Mutating a minibinder against a Verrucomicrobiaceae superinfection immunity protein

Target, a superinfection immunity protein from a Verrucomicrobiaceae bacterium: MTPKQAVRWEKHRDDGKEWYVLLWGIFAYGVPMVAFWTLYFRYTAPEMGLPRAILTNMAIHLTCGFFLGILMWGSGERKYLKYRAGLKKADARQTTTSES

Starting binder, 68 residues: PPPPSGKAKPAILLNIHMATSFLKAVARDNIRDAAADEGLPPEEVEAKLEEGDKAVDGLAEFLAAVTL

In silico complex, binder last:
């Protein structure tokens, strides 16, 4: 993780996990996928009807989007904490060396 | 006219497969990164990957059950 990426991730941390999952898992992924595949069903399986197609795609893509958001949050948080631990180790090394 | 009703089930299954395959790929990347950070042996890494794959496969079966 680069320093620029760490600053961006800190903003996500300030917004919270729930907002991150809602924004990236649901709205950035899930809603567009629901829209795309609902339209796809209108051309390939029109007998399903529009309400059923929407509910089907909501069930699939919002569920997967939710878990995707959780996975992306976990990945980013792990990388961020690893980055922070590296900075603390470097600072401690410099301080210890100066005092020794 | 649009294709007959026999296409709804394959379309739903394709949808589930694509979404869960992407989710599985993301989960596997996370598992590999976490395992590398812990220095886990290859056998334990494969076991964790299999656990992740099974969890996503279970989700795919659940989605099929509620949508079909």
């Amino acid at each position: 993780m680069t320093p620029k990426q760490a600053v961006r991730w800190e903003k996500h941390r300030d917004d919270g996990k729930e907002w991150y999952v809602l924004l990236w898992g649901i709205f950035a992924y899930g809603v567009p996928m629901v829209a795309f595949w609902t339209l796809y069903f209108r051309y390939t399986a029109p007998e399903m009807g529009l309400p059923r197609a929407i509910l089907t795609n909501m069930a699939i893509h919002l569920t997967c989007g939710f878990f995707l958001g959780i996975l992306m949050w976990g990945s980013g948080e792990r990388k961020y904490l690893k980055y922070r631990a590296g900075l603390k180790k470097a600072d401690a090394r410099q301080t210890t060396t100066s005092e020794s | 006219p649009p294709p007959p009703s026999g296409k709804a089930k394959p379309a739903i299954l394709l949808n589930i497969h694509m979404a869960t395959s992407f989710l599985k790929a993301v989960a596997r990347d996370n598992i590999r990164d976490a395992a590398a950070d812990e220095g886990l042996p290859p056998e334990e890494v494969e076991a964790k990957l299999e656990e992740g794959d099974k969890a996503v496969d279970g989700l795919a079966e659940f989605l099929a059950a509620v949508t079909l």

The site is mostly helical. The binder's first helix runs from the target's Phe41 and Met48, past Trp37 and His61, along a hydrophobic stretch around Ile60, Cys64, Phe67, Leu68 and Leu71, and on toward the basic Arg78 and Lys82. Its second helix lies against the target's Thr56, Ile60, Thr63 and Phe67.

All structures and effects of mutation here are computed predictions, not measurements. Each step mutates the incumbent, the best binder so far, and is compared with it.

Step 1, A8N/V26N, leaves predicted binding unchanged. Binder Ala8 only grazes the target, whereas Asn8 rests on target Met48. In the binder's first helix, Asn26 keeps valine's contact with target Leu68 but loses Leu71. The starting binder remains the incumbent.

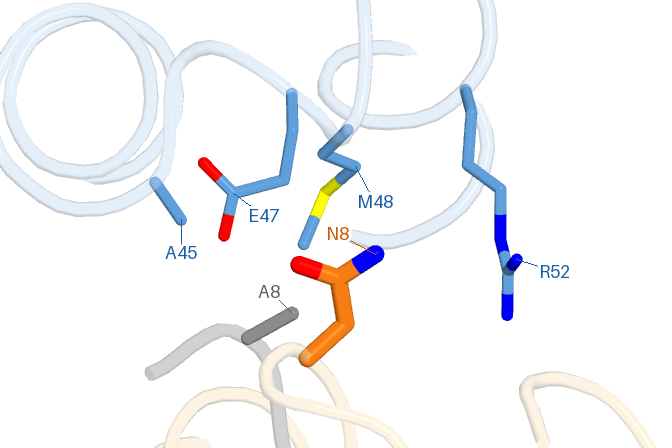
A8N near target Ala45, Glu47, Met48 and Arg52, with the old side chain gray, the new one orange and the target's residues blue. The close-ups each come from a single predicted structure, whose polar contacts are dashed; only those that persist from model to model count as bonds in the text.

Step 2, A11Y/L59F, makes no appreciable difference to the modelled interface. Binder Tyr11 adds target Tyr40 to the existing Phe41 contact, and binder Phe59 reaches beyond target Phe67 to Thr63 and Cys64. Meanwhile, binder Asn15 loses its hydrogen bond to target Asn57, and binder Leu63 leaves target Thr63. Gains and losses may cancel, and neither mutation is kept.

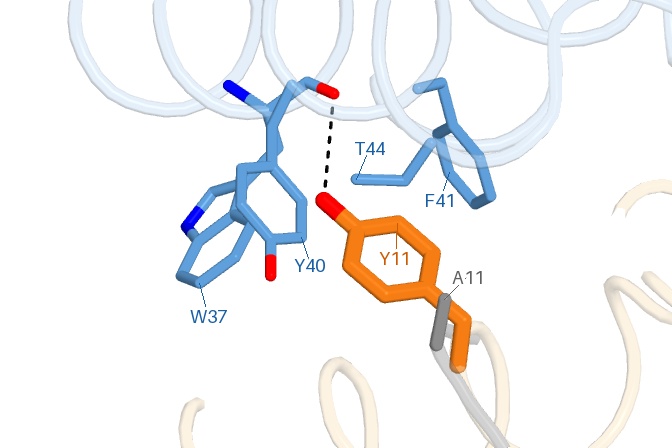
A11Y with target Trp37, Tyr40, Phe41 and Thr44.

Step 3, P2Q/L23K, is predicted to impair binding severely. Binder Pro2 has no steady contact, but Leu23 sits against target Phe67, Leu68 and Leu71. The variant has no reliable pose, so its contacts cannot be read. The cost of putting a charge in that hydrophobic patch is a plausible cause, and the pair is dropped.

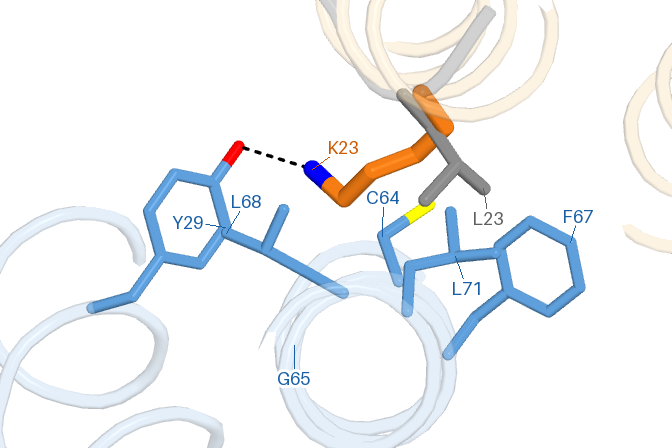
L23K with target Tyr29, Cys64, Phe67, Leu68 and Leu71.

Step 4, L23Y/L63K, gives what is expected to be a much weaker binder. Again no placement is trustworthy. Tyrosine brings bulk and a hydroxyl to binder position 23, while lysine replaces a second-helix leucine lying on target Ile60 and Thr63. Either could disrupt nonpolar packing, and both are discarded.

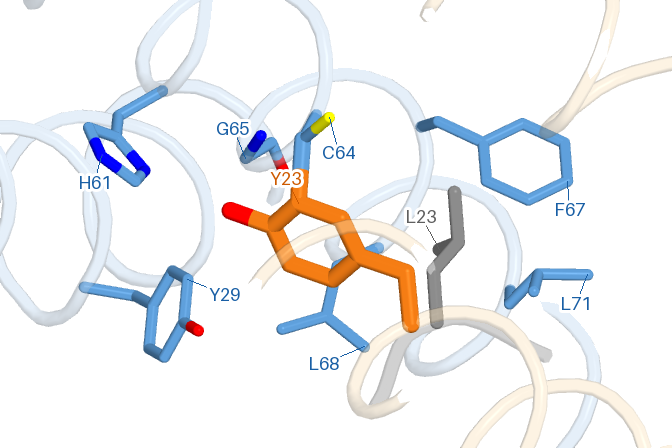
L23Y with target Tyr29, His61, Cys64, Phe67, Leu68 and Leu71.

With P4A/S5M in step 5, predicted binding is about the same. In the binder's N-terminal loop, position 4 has no steady contact either way, and Met5 lies on target Arg52 where serine touched Glu47. Binder Ile12 loses target Phe41, and binder Thr67 loses target Ile60. The incumbent stands.

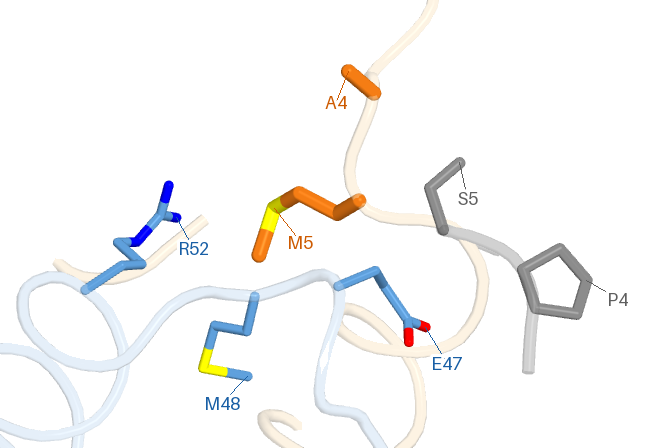
S5M and P4A near target Glu47, Met48 and Arg52, with the old binder laid onto the new pose.

Step 6 introduces N30D/P41S, and the modelled interface holds level. Binder Asn30 hydrogen-bonds to the backbone of target Leu71, whereas Asp30 hydrogen-bonds to Ser75 and forms a salt bridge with Arg78. Binder loop position 41 stays clear of the target. The charge pairing brings no net gain here, and the pair is not retained.

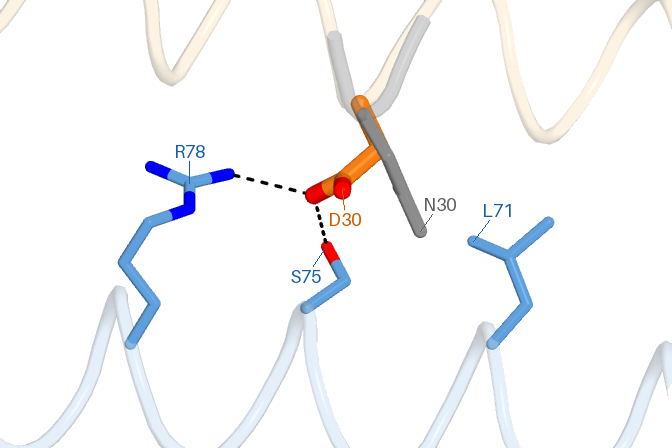
N30D with target Leu71, Ser75 and Arg78.

Step 7, I16L/F22Y, has no clear effect on predicted binding. Both mutations are conservative: binder Leu16 still meets target Ile60, and binder Tyr22 still meets target Tyr29 and Leu68. Binder Leu59 also picks up target Thr63. Similar side chains seem to serve equally well, so the incumbent stays.

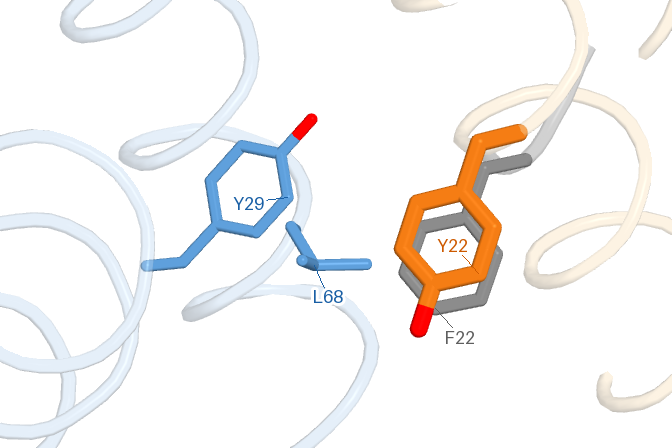
F22Y with target Tyr29 and Leu68.

After A19P/E51K in step 8, predicted binding is unchanged. Binder Pro19 keeps alanine's contact with target Cys64 and adds His61, while binder Phe22 loses target Tyr29. Binder position 51 does not engage the target with either charge. Proline usually strains a helix, so the tolerance deserves caution. Neither mutation is carried forward.

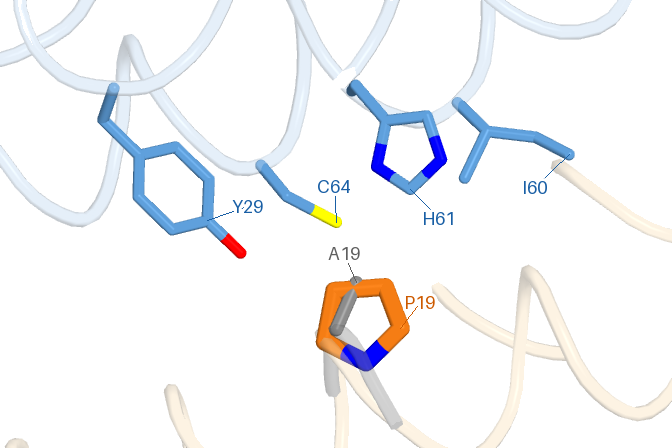
A19P with target Tyr29, Ile60, His61 and Cys64.

In step 9, A34D/D37E, the modelled interface deteriorates. Binder Asp34 forms a salt bridge with target Arg78, which alanine only brushed, and Glu37 preserves aspartate's bridge to target Lys82. These contacts look favorable and do not explain the decline. The pair is rejected.

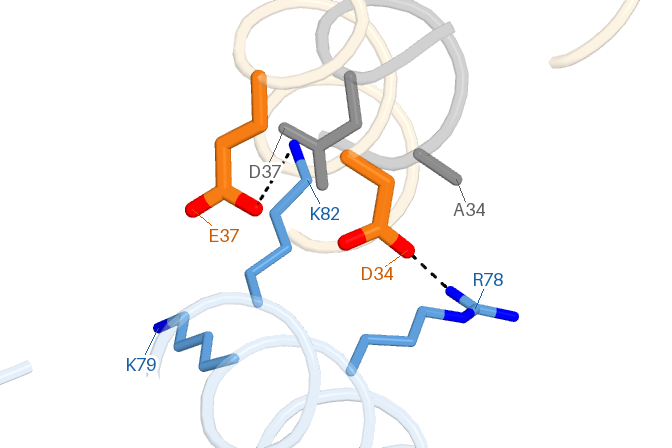
D37E and A34D with target Arg78, Lys79 and Lys82.

Step 10, K7A/L63K, greatly reduces predicted binding. Binder Lys7 has only glancing contacts, which alanine gives up. Binder Lys63 still touches target Ile60 and hydrogen-bonds to its backbone, but loses Thr63. Both variants carrying L63K fall sharply, suggesting that a charge suits this spot poorly, although the mutation is never tested alone. The incumbent is retained.

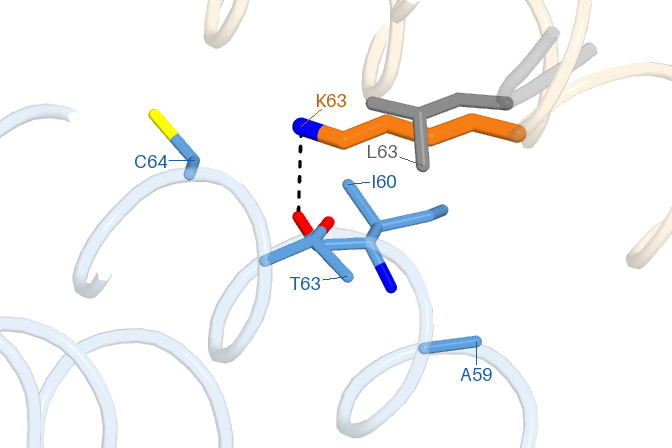
L63K with target Ala59, Ile60, Thr63 and Cys64.

For step 11, P3T/I12M, predicted binding is stronger. Binder loop position 3 has no steady contact before or after. Binder Met12 keeps target Phe41 and Thr56 but loses isoleucine's contact with Met48. The contacts at these positions offer no explanation for the gain. This variant becomes the incumbent.

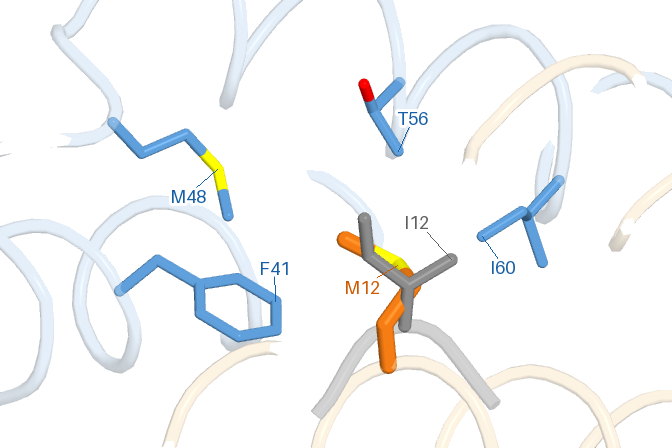
I12M with target Phe41, Met48, Thr56 and Ile60.

Step 12, M12I/N15D, is predicted to improve binding. Restoring binder Ile12 recovers target Met48. In the incumbent, binder Asn15 hydrogen-bonds to target Trp37, Asn57 and His61; Asp15 keeps only the His61 bond but nestles against Trp37, Phe41, Ile60 and His61. Binder Lys7 and Leu14 gain target Ala45 and Tyr40 respectively, while binder Thr67 loses target Ile60.

A carboxylate can be a good partner for histidine, though the reversion may also contribute. The new incumbent carries P3T/N15D relative to the start, so Met12 is not needed for the progress so far.

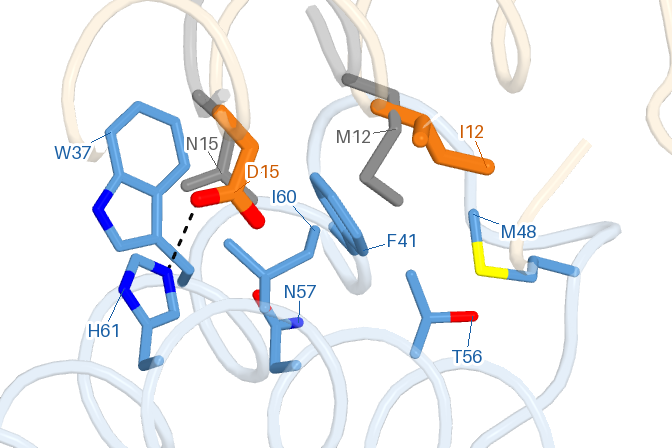
N15D and M12I with target Trp37, Phe41, Met48, Thr56, Asn57, Ile60 and His61.

With I16F/M18I in step 13, predicted binding is much weaker. Binder Phe16 and Ile18 still touch target Ile60 and Trp37 respectively. However, binder Asp15 loses its packing against target Ile60 and His61, and binder Ala19 leaves target Cys64. The larger ring or the new branching may prevent the helix from seating closely. Both mutations are dropped.

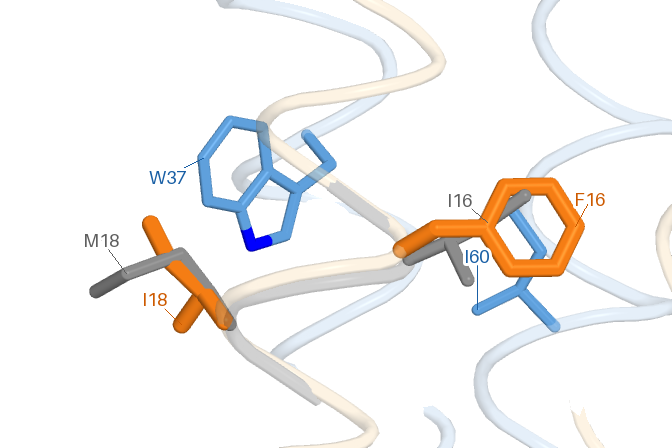
I16F and M18I with target Trp37 and Ile60.

Step 14, D15N/A27V, makes the modelled interface deteriorate sharply. Binder Asn15 hydrogen-bonds to target Asn57 and His61 but no longer packs against the histidine. Binder Val27 touches target Leu71 as alanine did, yet binder Asn30 loses its bond to that residue's backbone, and binder Leu14 leaves target Tyr40. Loss of the carboxylate, crowding by valine, or both could be responsible. Asp15 and Ala27 stay.

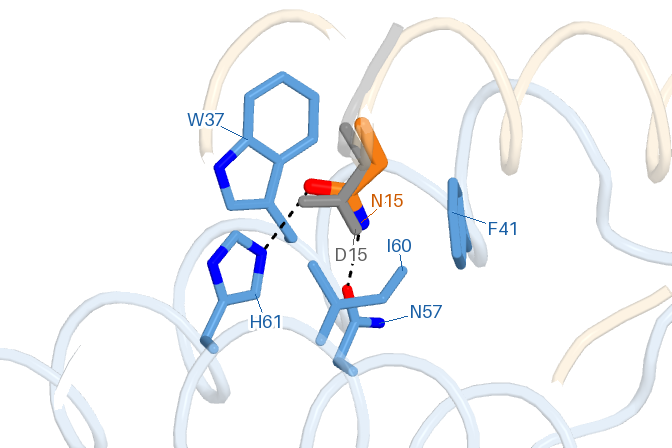
D15N with target Trp37, Phe41, Asn57, Ile60 and His61.

Step 15, D37R/T67S, yields a variant expected to bind far more weakly. No dependable pose emerges. Arginine replaces the binder aspartate paired with target Lys82, probably turning attraction into repulsion. Serine removes a methyl group from binder Thr67, which rests on target Thr56 and makes a backbone hydrogen bond with Arg52. The effects cannot be separated, and neither mutation is kept.

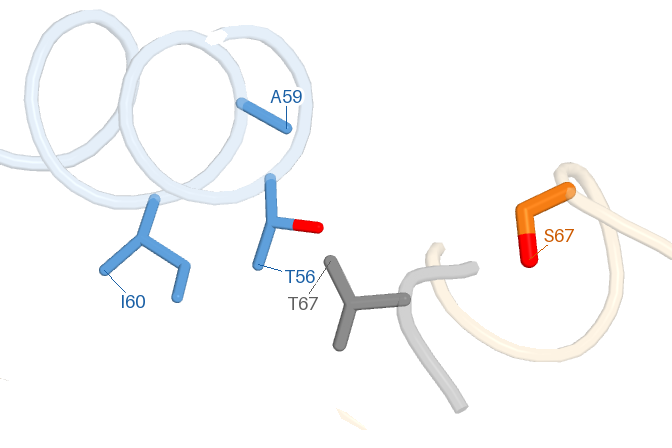
T67S near target Thr56, Ala59 and Ile60, with the variant laid onto the earlier design's pose.

In step 16, P10A/N30D, the modelled interface improves. Binder Asp30 again trades the target Leu71 backbone for Ser75 and a salt bridge with Arg78. Binder Ala10 has no steady contact, but may steady the first helix. Binder Lys7 and Val26 lose target Ala45 and Leu71 respectively. Since N30D brought no gain in step 6, the difference could lie in its partner mutation or the changed background. Both mutations enter the incumbent.

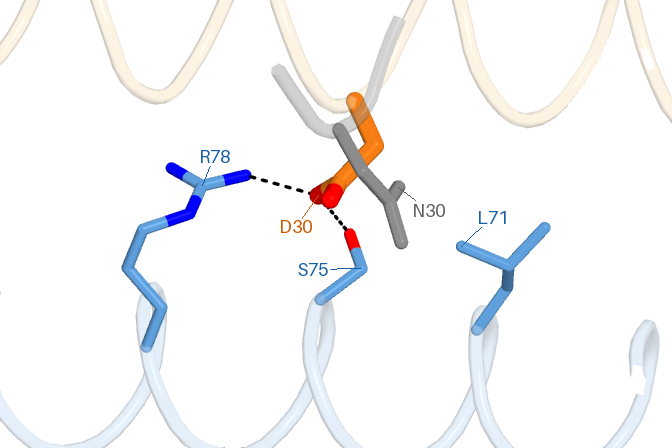
N30D with target Leu71, Ser75 and Arg78.

After D33Y/L68E in step 17, predicted binding is greatly reduced. Binder position 33 only skims the target's basic patch around Arg78 and Lys79, and terminal position 68 only skims target Arg52, before and after. Elsewhere, binder Pro4, Ser5 and Leu14 lose target Arg52, Glu47 and Trp37 respectively. Removing an acid near the basic patch may matter, but the local contacts hardly account for so large a fall. The pair is discarded.

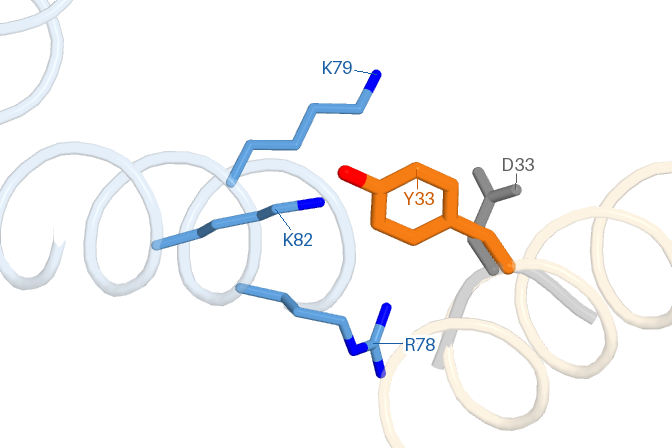
D33Y with target Arg78, Lys79 and Lys82.

Step 18, K7N/L59R, is predicted to impair binding. Binder Asn7 is as peripheral as lysine was. Binder Arg59 still lies on target Phe67, but binder Leu23 loses target Leu71. Phenylalanine at position 59 was tolerated in step 2, so charge beside this hydrophobic surface is a possible cause. The incumbent stands.

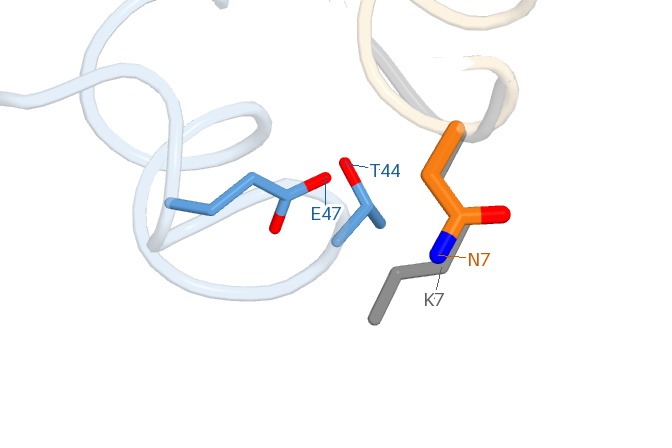
K7N with target Thr44 and Glu47.

Step 19, L14A/D30E, leaves predicted binding essentially unchanged. Binder Ala14 gives up leucine's contacts with target Trp37 and Tyr40, while binder Glu30 preserves the Ser75 hydrogen bond and Arg78 salt bridge. Binder Ser5 and Leu23 lose target Glu47 and Leu71 respectively. Leu14 appears dispensable in this pairing, but the variant is not adopted.

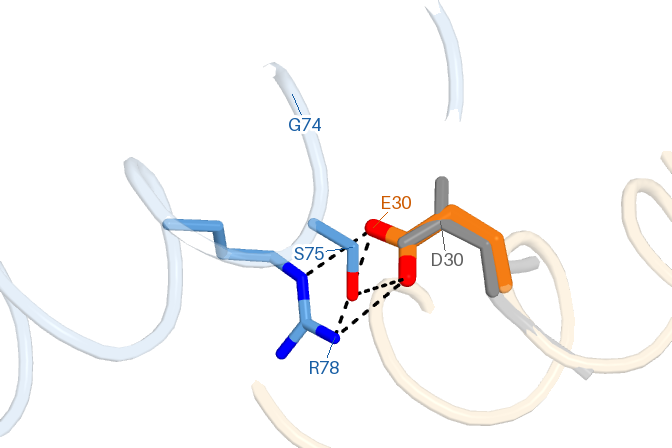
D30E with target Gly74, Ser75 and Arg78.

The best design is the step 16 incumbent, carrying P3T/P10A/N15D/N30D. It is expected to be a much stronger binder than the starting sequence, and its interface is confidently modelled.

Final binder: PPTPSGKAKAAILLDIHMATSFLKAVARDDIRDAAADEGLPPEEVEAKLEEGDKAVDGLAEFLAAVTL

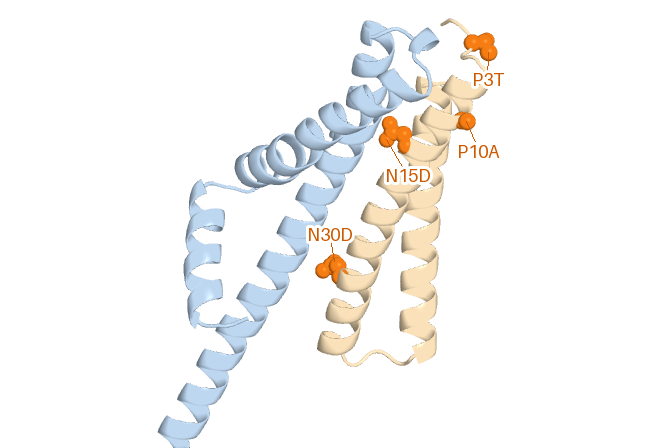
The final complex, with the target pale blue, the binder pale orange and side chains that differ from the start as orange spheres.

Against this target, the predictions favor a long helix with a largely nonpolar face. Binder Ile12 covers target Phe41, Met48 and Thr56, while Ile16 meets Ile60 and Met18 meets Trp37. Further along, binder Phe22 and Leu23 cover the patch formed by target Tyr29, Phe67, Leu68 and Leu71, with small residues at positions 19 and 27. From the second helix, binder Leu59 and Leu63 add hydrophobic contact with target Phe67, Ile60 and Thr63.

The favored design also places acids at specific binder positions: Asp15 beside target His61, Asp30 by Ser75 and Arg78 (where glutamate also fits), and Asp37 by Arg78 and Lys82. It retains Asp33 near the basic patch and replaces the prolines at positions 3 and 10, neither of which steadily touches the target.

The predictions argue against positive charge at binder positions 23, 37, 59 and 63, and against tyrosine at 23, phenylalanine at 16 or valine at 27. Because every step pairs mutations, these individual preferences remain inferences. Extra contacts alone are a poor guide, since neither larger aromatics nor added salt bridges reliably improve predicted binding.